# Side-chain choices for a minibinder against a Desmospora activa SUKH protein

A proline in a short loop between two strands is the landmark of this site on the target, a SUKH superfamily protein from Desmospora activa. The binder has 64 residues and meets it with two helices and their connecting loop.

Target sequence: MQWENGEKLDDHLIREMERYFGFRLPLDFVNVVKQYDGGRPVQYFFDYDRRKRVMFGELLSFNPNKKFNAVSAYGSLYEDEDIELPKELVPFALDPAGNLYCFDYSQDNIRPSVVFVDHEGSEDVDYICDTFTDLVNKLYLDR

Starting binder: DDDDDDDDDDLIRELQKMRRFILRRRRKGYETPPEIPFFERLMEEFEKNSRVPRLIAEILRILQ

That proline is the target's Pro96, and its Met55, Tyr44 and Phe45 supply more nonpolar surface. Every structure and every change in binding here comes from computation, not experiment. A script picks the binder substitutions, and each candidate is compared with the baseline, the best design so far.

## Thr32→Met + Leu42→Met

This pair leaves computed binding about level, so the baseline stays. In the binder's loop, Met32 reaches the target's Ala97, where threonine has no lasting contact. In helix 2, Met42 keeps leucine's contacts with the target's Tyr44 and Phe45 and adds Met55. The extra contacts bring no evident gain.

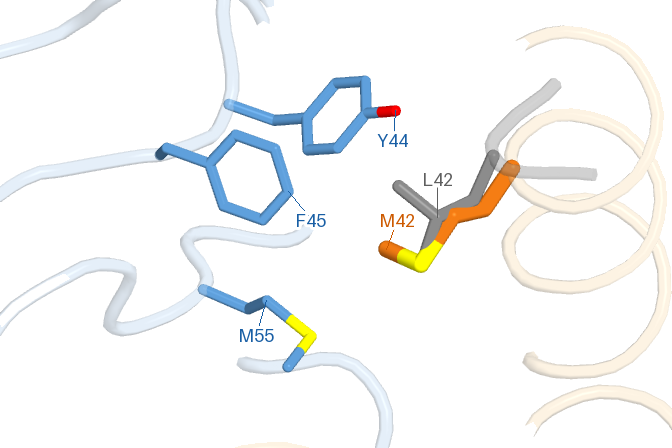
Leu42→Met beside the target's Tyr44, Phe45 and Met55, with the old side chain gray, the new one orange and target residues blue. Each close-up shows one of several predicted models, with close polar atoms joined by dashes; a bond that most other predictions lack is treated as absent in the text.

## Phe39→His + Glu45→Tyr

Together these are predicted to diminish binding and are dropped. In helix 2, Phe39 rests against the target's Pro96, while Glu45 only grazes its Tyr44 and Asp142. The candidate cannot be placed reliably. Putting a more polar ring against proline is a plausible cost, though either substitution could be responsible.

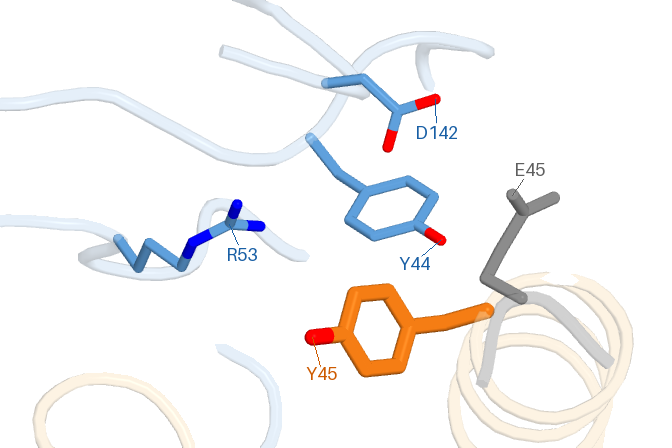
Glu45→Tyr, laid onto the earlier pose, near the target's Tyr44, Arg53 and Asp142.

## Lys17→Arg + Phe21→Tyr

Computed binding goes up sharply, and this becomes the baseline. In helix 1, Arg17 remains near the like charge of the target's Arg51, but now lies against it and forms a salt bridge with Asp118. Phe21 touches that same aspartate, whereas Tyr21 settles along the target's Ala97, Gly98, Asn99 and His119.

Arginine's broad charged group suits a carboxylate, and tyrosine's hydroxyl may suit this partly polar surface. Their separate contributions are unknown.

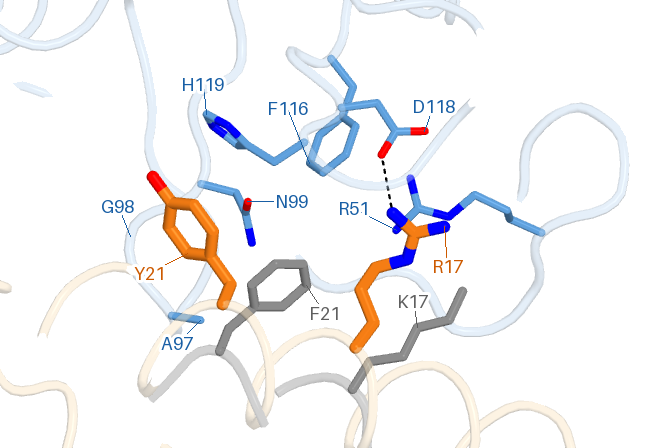
Phe21→Tyr and Lys17→Arg among the target's Arg51, Ala97, Gly98, Asn99, Asp118 and His119.

## Leu11→Glu + Phe38→Trp

This candidate is far inferior by the score and is discarded. The binder's Leu11, in helix 1, covers the target's Phe45, and Phe38, in helix 2, sits among its Tyr44, Met55 and Pro96. No dependable pose emerges. A charge against an aromatic ring and a larger ring in a snug space could each do harm.

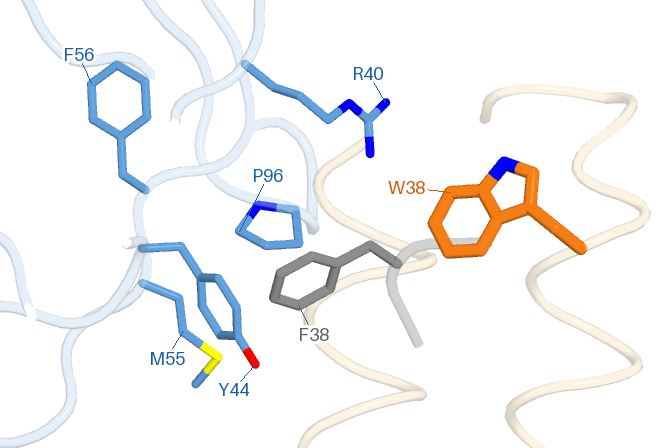
Phe38→Trp, laid onto the earlier pose, with the target's Tyr44, Met55 and Pro96.

## Arg25→Val + Tyr30→Asn

The pair is predicted to diminish binding greatly, and the baseline holds. Arg25 in helix 1 only brushes the target's Ala97 and Gly98, as the loop's Tyr30 does its Glu79 and Asp80. Such light contacts do not explain the loss, and the new placement is uncertain. Valine's poor fit in helices might contribute.

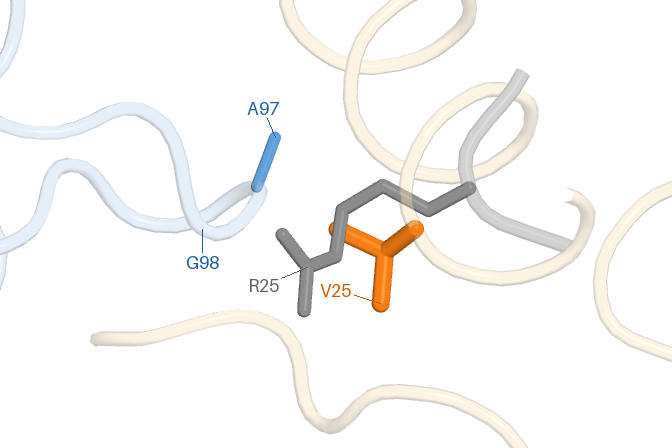
Arg25→Val, laid onto the earlier pose, near the target's Ala97 and Gly98.

## Lys28→Ala + Leu42→Val

Computed binding goes down steeply, so neither is kept. Lys28 in helix 1 forms a salt bridge with the target's Asp82, and Leu42 leans on its Tyr44. Alanine removes the charge and valine shortens the nonpolar side chain. Without a trustworthy pose or separate tests, the blame cannot be divided.

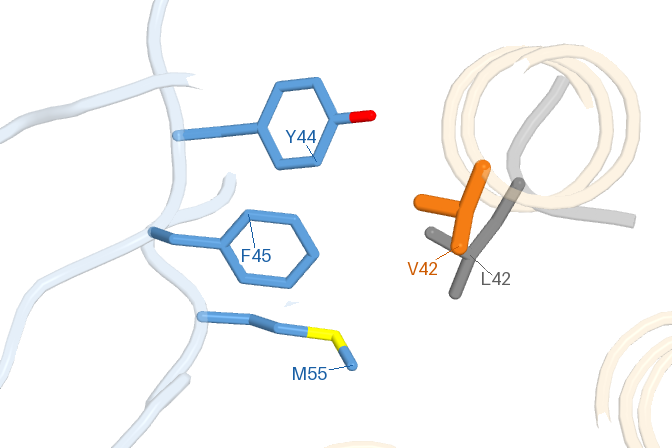
Leu42→Val with the target's Tyr44, Phe45 and Met55.

## Asp7→Ile

This substitution is inferior by the score and is set aside. Asp7, early in helix 1, lies against the target's Arg53 and forms a salt bridge with it. Isoleucine holds no lasting contact. The binder's Leu42 gains the target's Phe45, but that apparently fails to repay the lost charge pair.

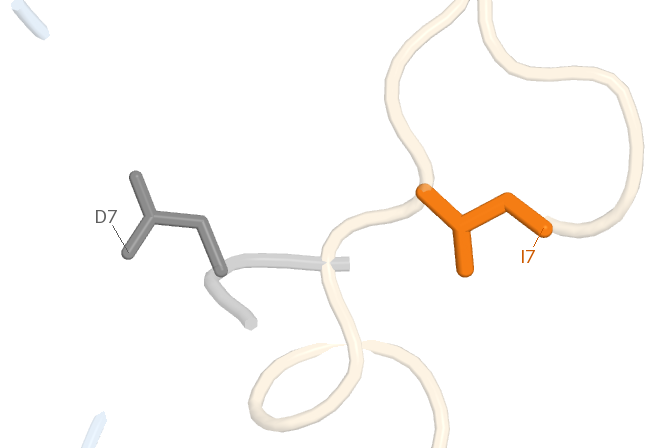
Asp7→Ile, with the old binder laid onto the new pose and no target residue close enough to draw.

## Phe39→Leu

Leucine here is predicted to diminish binding, so phenylalanine stays. The contact with the target's Pro96 disappears, as does the binder's Asp7 pairing with the target's Arg53, although Leu42 again picks up Phe45. Aromatic faces stack well on proline, and being nonpolar seems insufficient at this position.

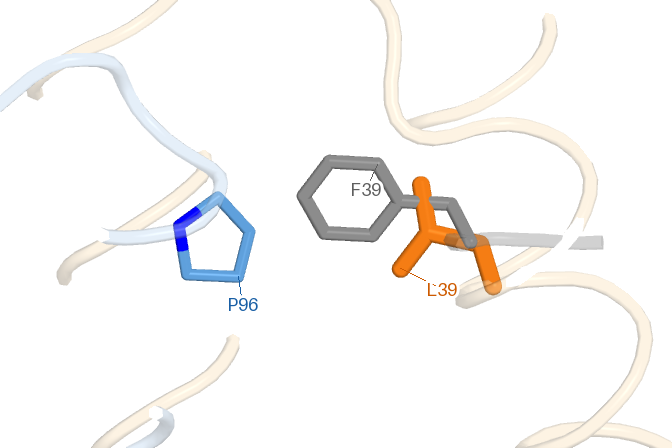
Phe39→Leu beside the target's Pro96.

## Glu35→Lys

With this charge reversal, computed binding goes up, giving a new baseline. Glu35 in the binder's loop sits close to the target's Glu58, negative against negative. Lysine forms a salt bridge there and still touches the target's Pro96. Turning repulsion into attraction is the likely benefit.

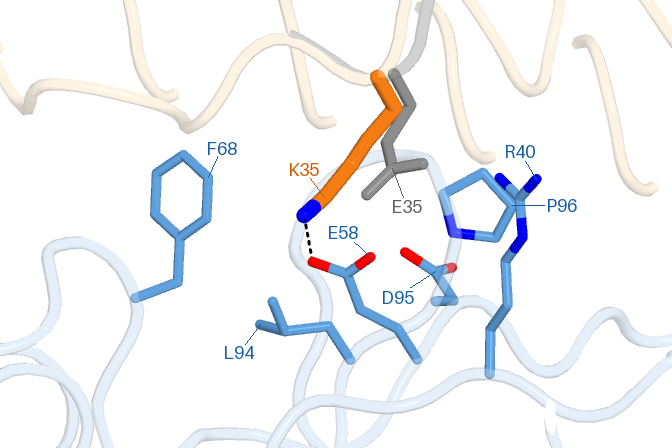
Glu35→Lys with the target's Glu58, Leu94 and Pro96.

## Met18→Lys + Tyr21→Asn

The candidate is far inferior by the score and is not adopted. Met18 in helix 1 spans the target's Met55, Pro96 and Ala97. Lysine keeps Ala97 and forms a salt bridge with Asp95, but loses the others and approaches the positive Arg51. Asn21 touches the target's Ala97 and hydrogen-bonds to Asn99, while giving up Gly98 and His119.

Salt bridges also vanish from the binder's Arg20 to the target's Glu120, and from its Arg24 and Lys28 to the target's Asp80. The new polar bonds seem poor compensation.

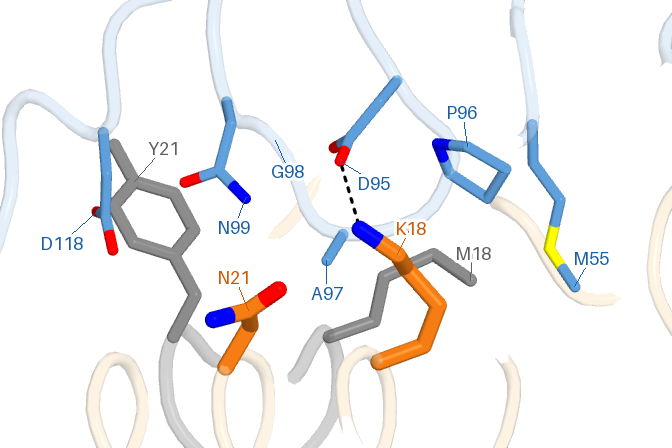
Met18→Lys and Tyr21→Asn near the target's Met55, Asp95, Pro96, Ala97 and Asn99.

## Asp7→Glu + Arg41→Lys

Computed binding hardly moves, and the baseline is unchanged. Glu7 keeps the salt bridge with the target's Arg53, though not aspartate's backbone hydrogen bond or close packing. In helix 2, Lys41 only skims the target's Tyr44, losing arginine's salt bridge with Glu4 but also its unfavorable proximity to Arg40. The binder's Phe46 leaves the target's Asp142. These changes may be minor or may cancel.

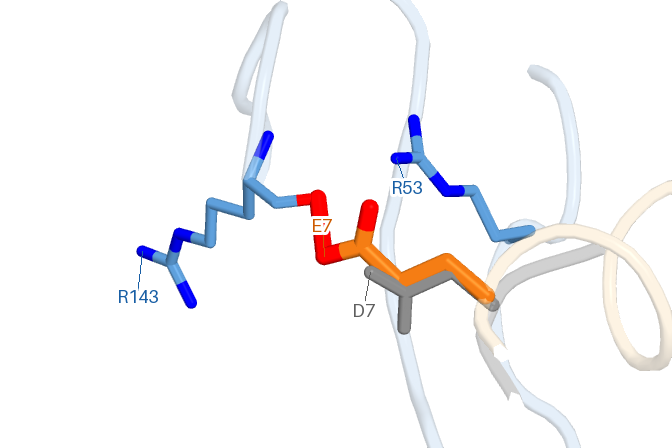
Asp7→Glu near the target's Arg53 and Arg143.

## Met18→Gln

Glutamine is predicted to diminish binding and is not kept. It still touches the target's Pro96 and hydrogen-bonds to Asp95 and the Ala97 backbone, but gives up Met55. Helix 1 gains some packing elsewhere while its Arg17 and Arg20 lose their salt bridges to the target's Asp118 and Glu120. As with lysine, the inference is that position 18 prefers nonpolar contact, even with polar partners available.

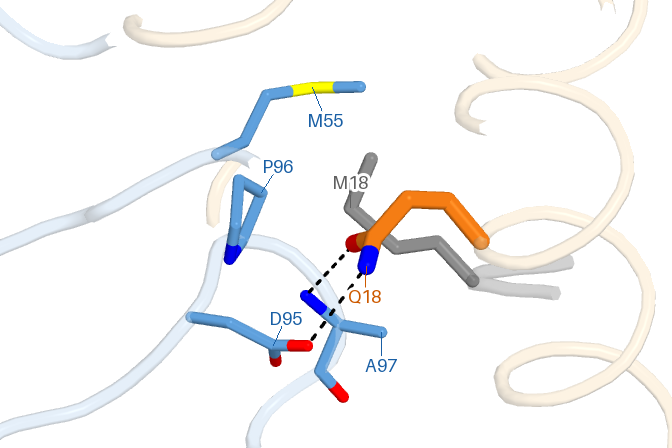
Met18→Gln with the target's Met55, Asp95, Pro96 and Ala97.

## Glu14→Asp + Phe39→His

Here computed binding goes down heavily, and both are dropped. Glu14 in helix 1 forms a salt bridge with the target's Arg51 and touches Val54, which the shorter aspartate may struggle to reach. His39 again replaces the ring on the target's Pro96. The pose is unreliable, so both explanations are tentative.

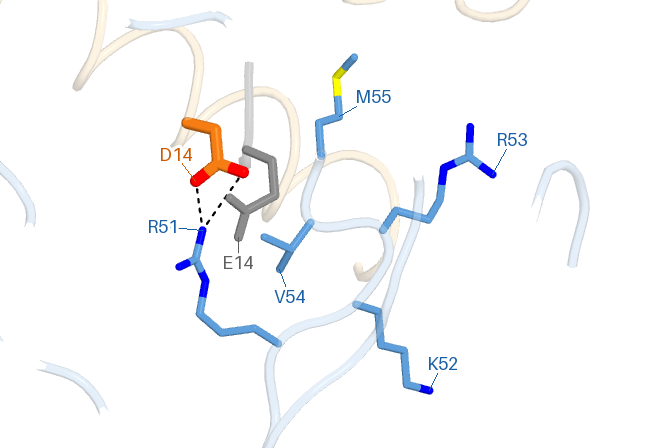
Glu14→Asp near the target's Arg51, Arg53 and Val54.

## Glu31→Lys + Pro33→Ile

These loop substitutions are far inferior by the score, leaving the baseline in place. Glu31 lightly touches the target's Lys67, and Pro33 rests on its Phe68. No convincing arrangement is found for the candidate. Lysine could repel Lys67, and removing proline could loosen the loop.

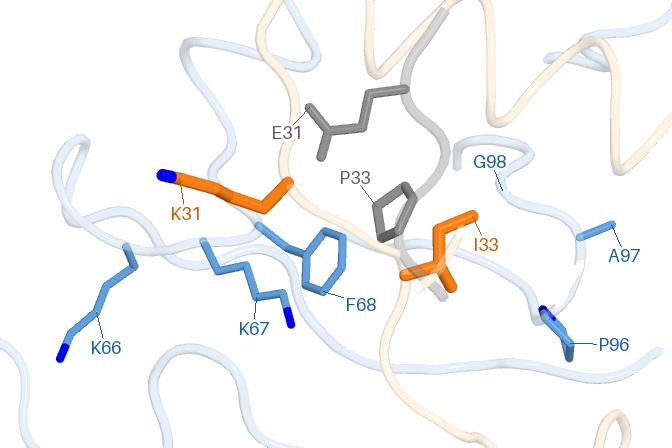
Pro33→Ile and Glu31→Lys near the target's Lys67, Phe68 and Pro96.

## Leu11→Lys + Lys28→Val

This combination is predicted to diminish binding severely and is discarded. It puts a charge where Leu11 meets the target's Phe45 and removes the one pairing Lys28 with the target's Asp80 and Asp82. The candidate has no well-defined placement. Both positions have featured in earlier large losses, but never alone.

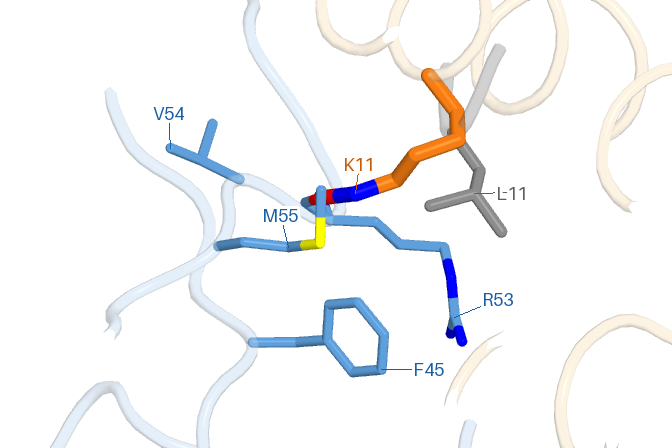
Leu11→Lys near the target's Phe45, Arg53 and Met55.

## Thr32→Met + Leu42→Val

The pair is predicted to boost binding and becomes the baseline. Val42 meets the target's Tyr44, Phe45 and Met55, where leucine in the preceding baseline reaches only Tyr44. Met32 just grazes the target's Phe68, much as threonine does Ala97. The binder's Pro33 moves from the target's Phe68 to Pro96 and Ala97, and its Leu11 gains the target's Arg53. Lys35 loses its contacts with the target's Glu58 and Pro96.

A better overall seating may explain the gain, but neither substitution is isolated. Valine is evidently tolerated here, which casts suspicion on Lys28→Ala in their earlier pairing, although the baseline has changed since.

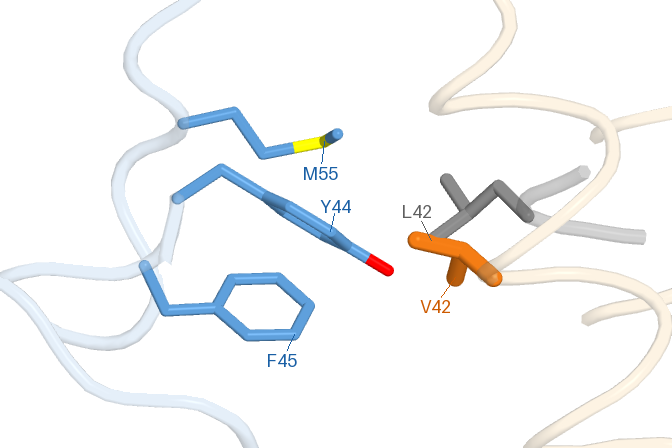
Leu42→Val against the target's Tyr44, Phe45 and Met55.

## Glu14→Gln + Arg25→Leu

Computed binding goes down a long way, and neither is retained. Glutamine has the length of Glu14 but lacks the charge that pairs with the target's Arg51. Arg25 has only a glancing contact with the target's Ala97. The new pose is doubtful. Leucine suits helices, so poor helix formation cannot be a shared explanation for the losses involving position 25.

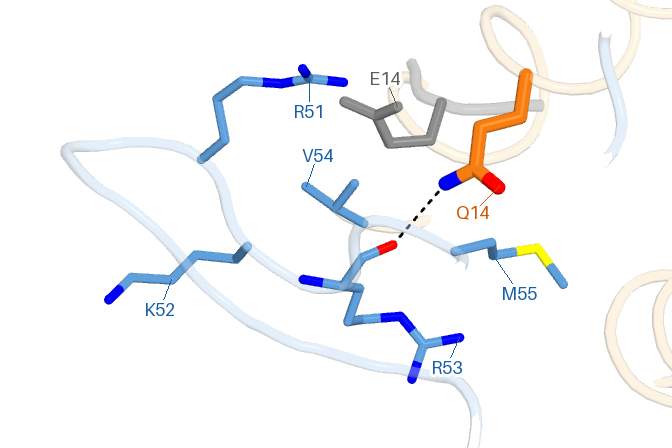
Glu14→Gln near the target's Arg51, Arg53 and Val54.

## Pro34→Arg + Met43→Val

By the score this candidate is far inferior, so the baseline stands. The loop's Pro34 nestles against the target's Glu58, Phe68 and Leu94, whereas arginine finds no lasting partner. Position 43 in helix 2 has no stable target contact with either side chain.

The binder shifts, and its Arg17 and Arg20 lose their salt bridges, although Arg24 gains one with the target's Asp118. Losing proline's fit is a likely cause, but Val43 could affect the binder's fold.

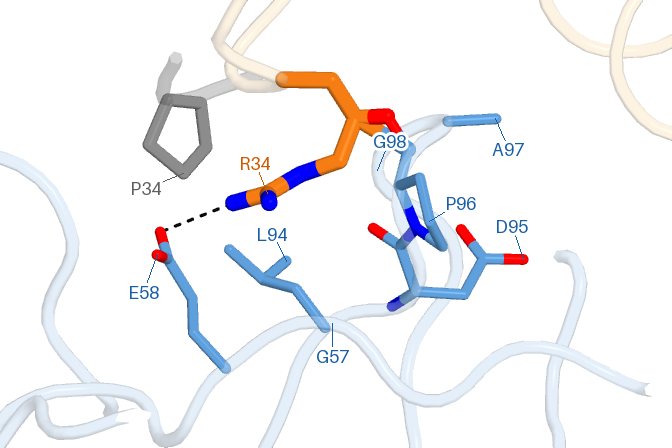
Pro34→Arg near the target's Glu58, Leu94 and Pro96.

## What this target wants

The best design carries Lys17→Arg + Phe21→Tyr + Thr32→Met + Glu35→Lys + Leu42→Val. It is far superior to the start by the score, and its interface is predicted with confidence.

Final binder: DDDDDDDDDDLIRELQRMRRYILRRRRKGYEMPPKIPFFERVMEEFEKNSRVPRLIAEILRILQ

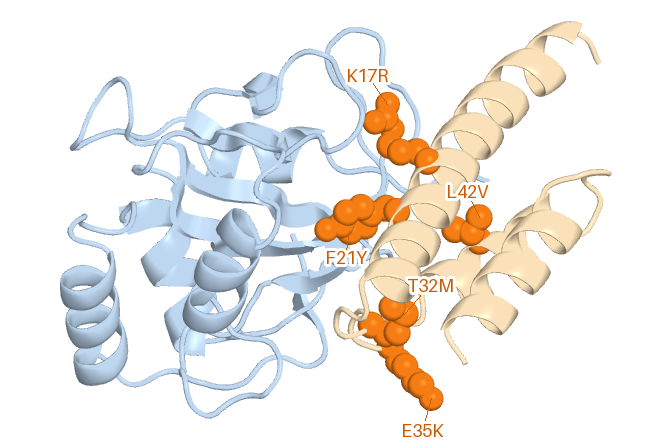
The whole final complex, with the target pale blue, the binder pale orange and side chains that differ from the start as orange spheres.

The predictions favor a nonpolar center around the target's Pro96 and Met55, covered by the binder's Met18, Phe38 and Phe39. Single substitutions support methionine over glutamine at 18 and phenylalanine over leucine at 39. Paired changes suggest keeping Leu11 on the target's Phe45, Tyr21 along its Ala97 to Asn99, and the loop prolines at 33 and 34. Position 42 accommodates several nonpolar side chains, with valine in the best design.

Around that center, the predictions favor complementary charges: the binder's Glu14 toward the target's Arg51, Arg17 toward Asp118, Arg20 toward Glu120, Arg24 and Lys28 toward Asp80, and Glu31 toward Lys67. An acid at 7 and lysine at 35 are also preferred, though their salt bridges do not persist in the final model.

They disfavor charged or polar replacements in the nonpolar center, an acid facing the target's Glu58, and removal of the loop prolines. A new hydrogen bond or salt bridge appears to be a poor trade when it costs packing near Met55 and Pro96.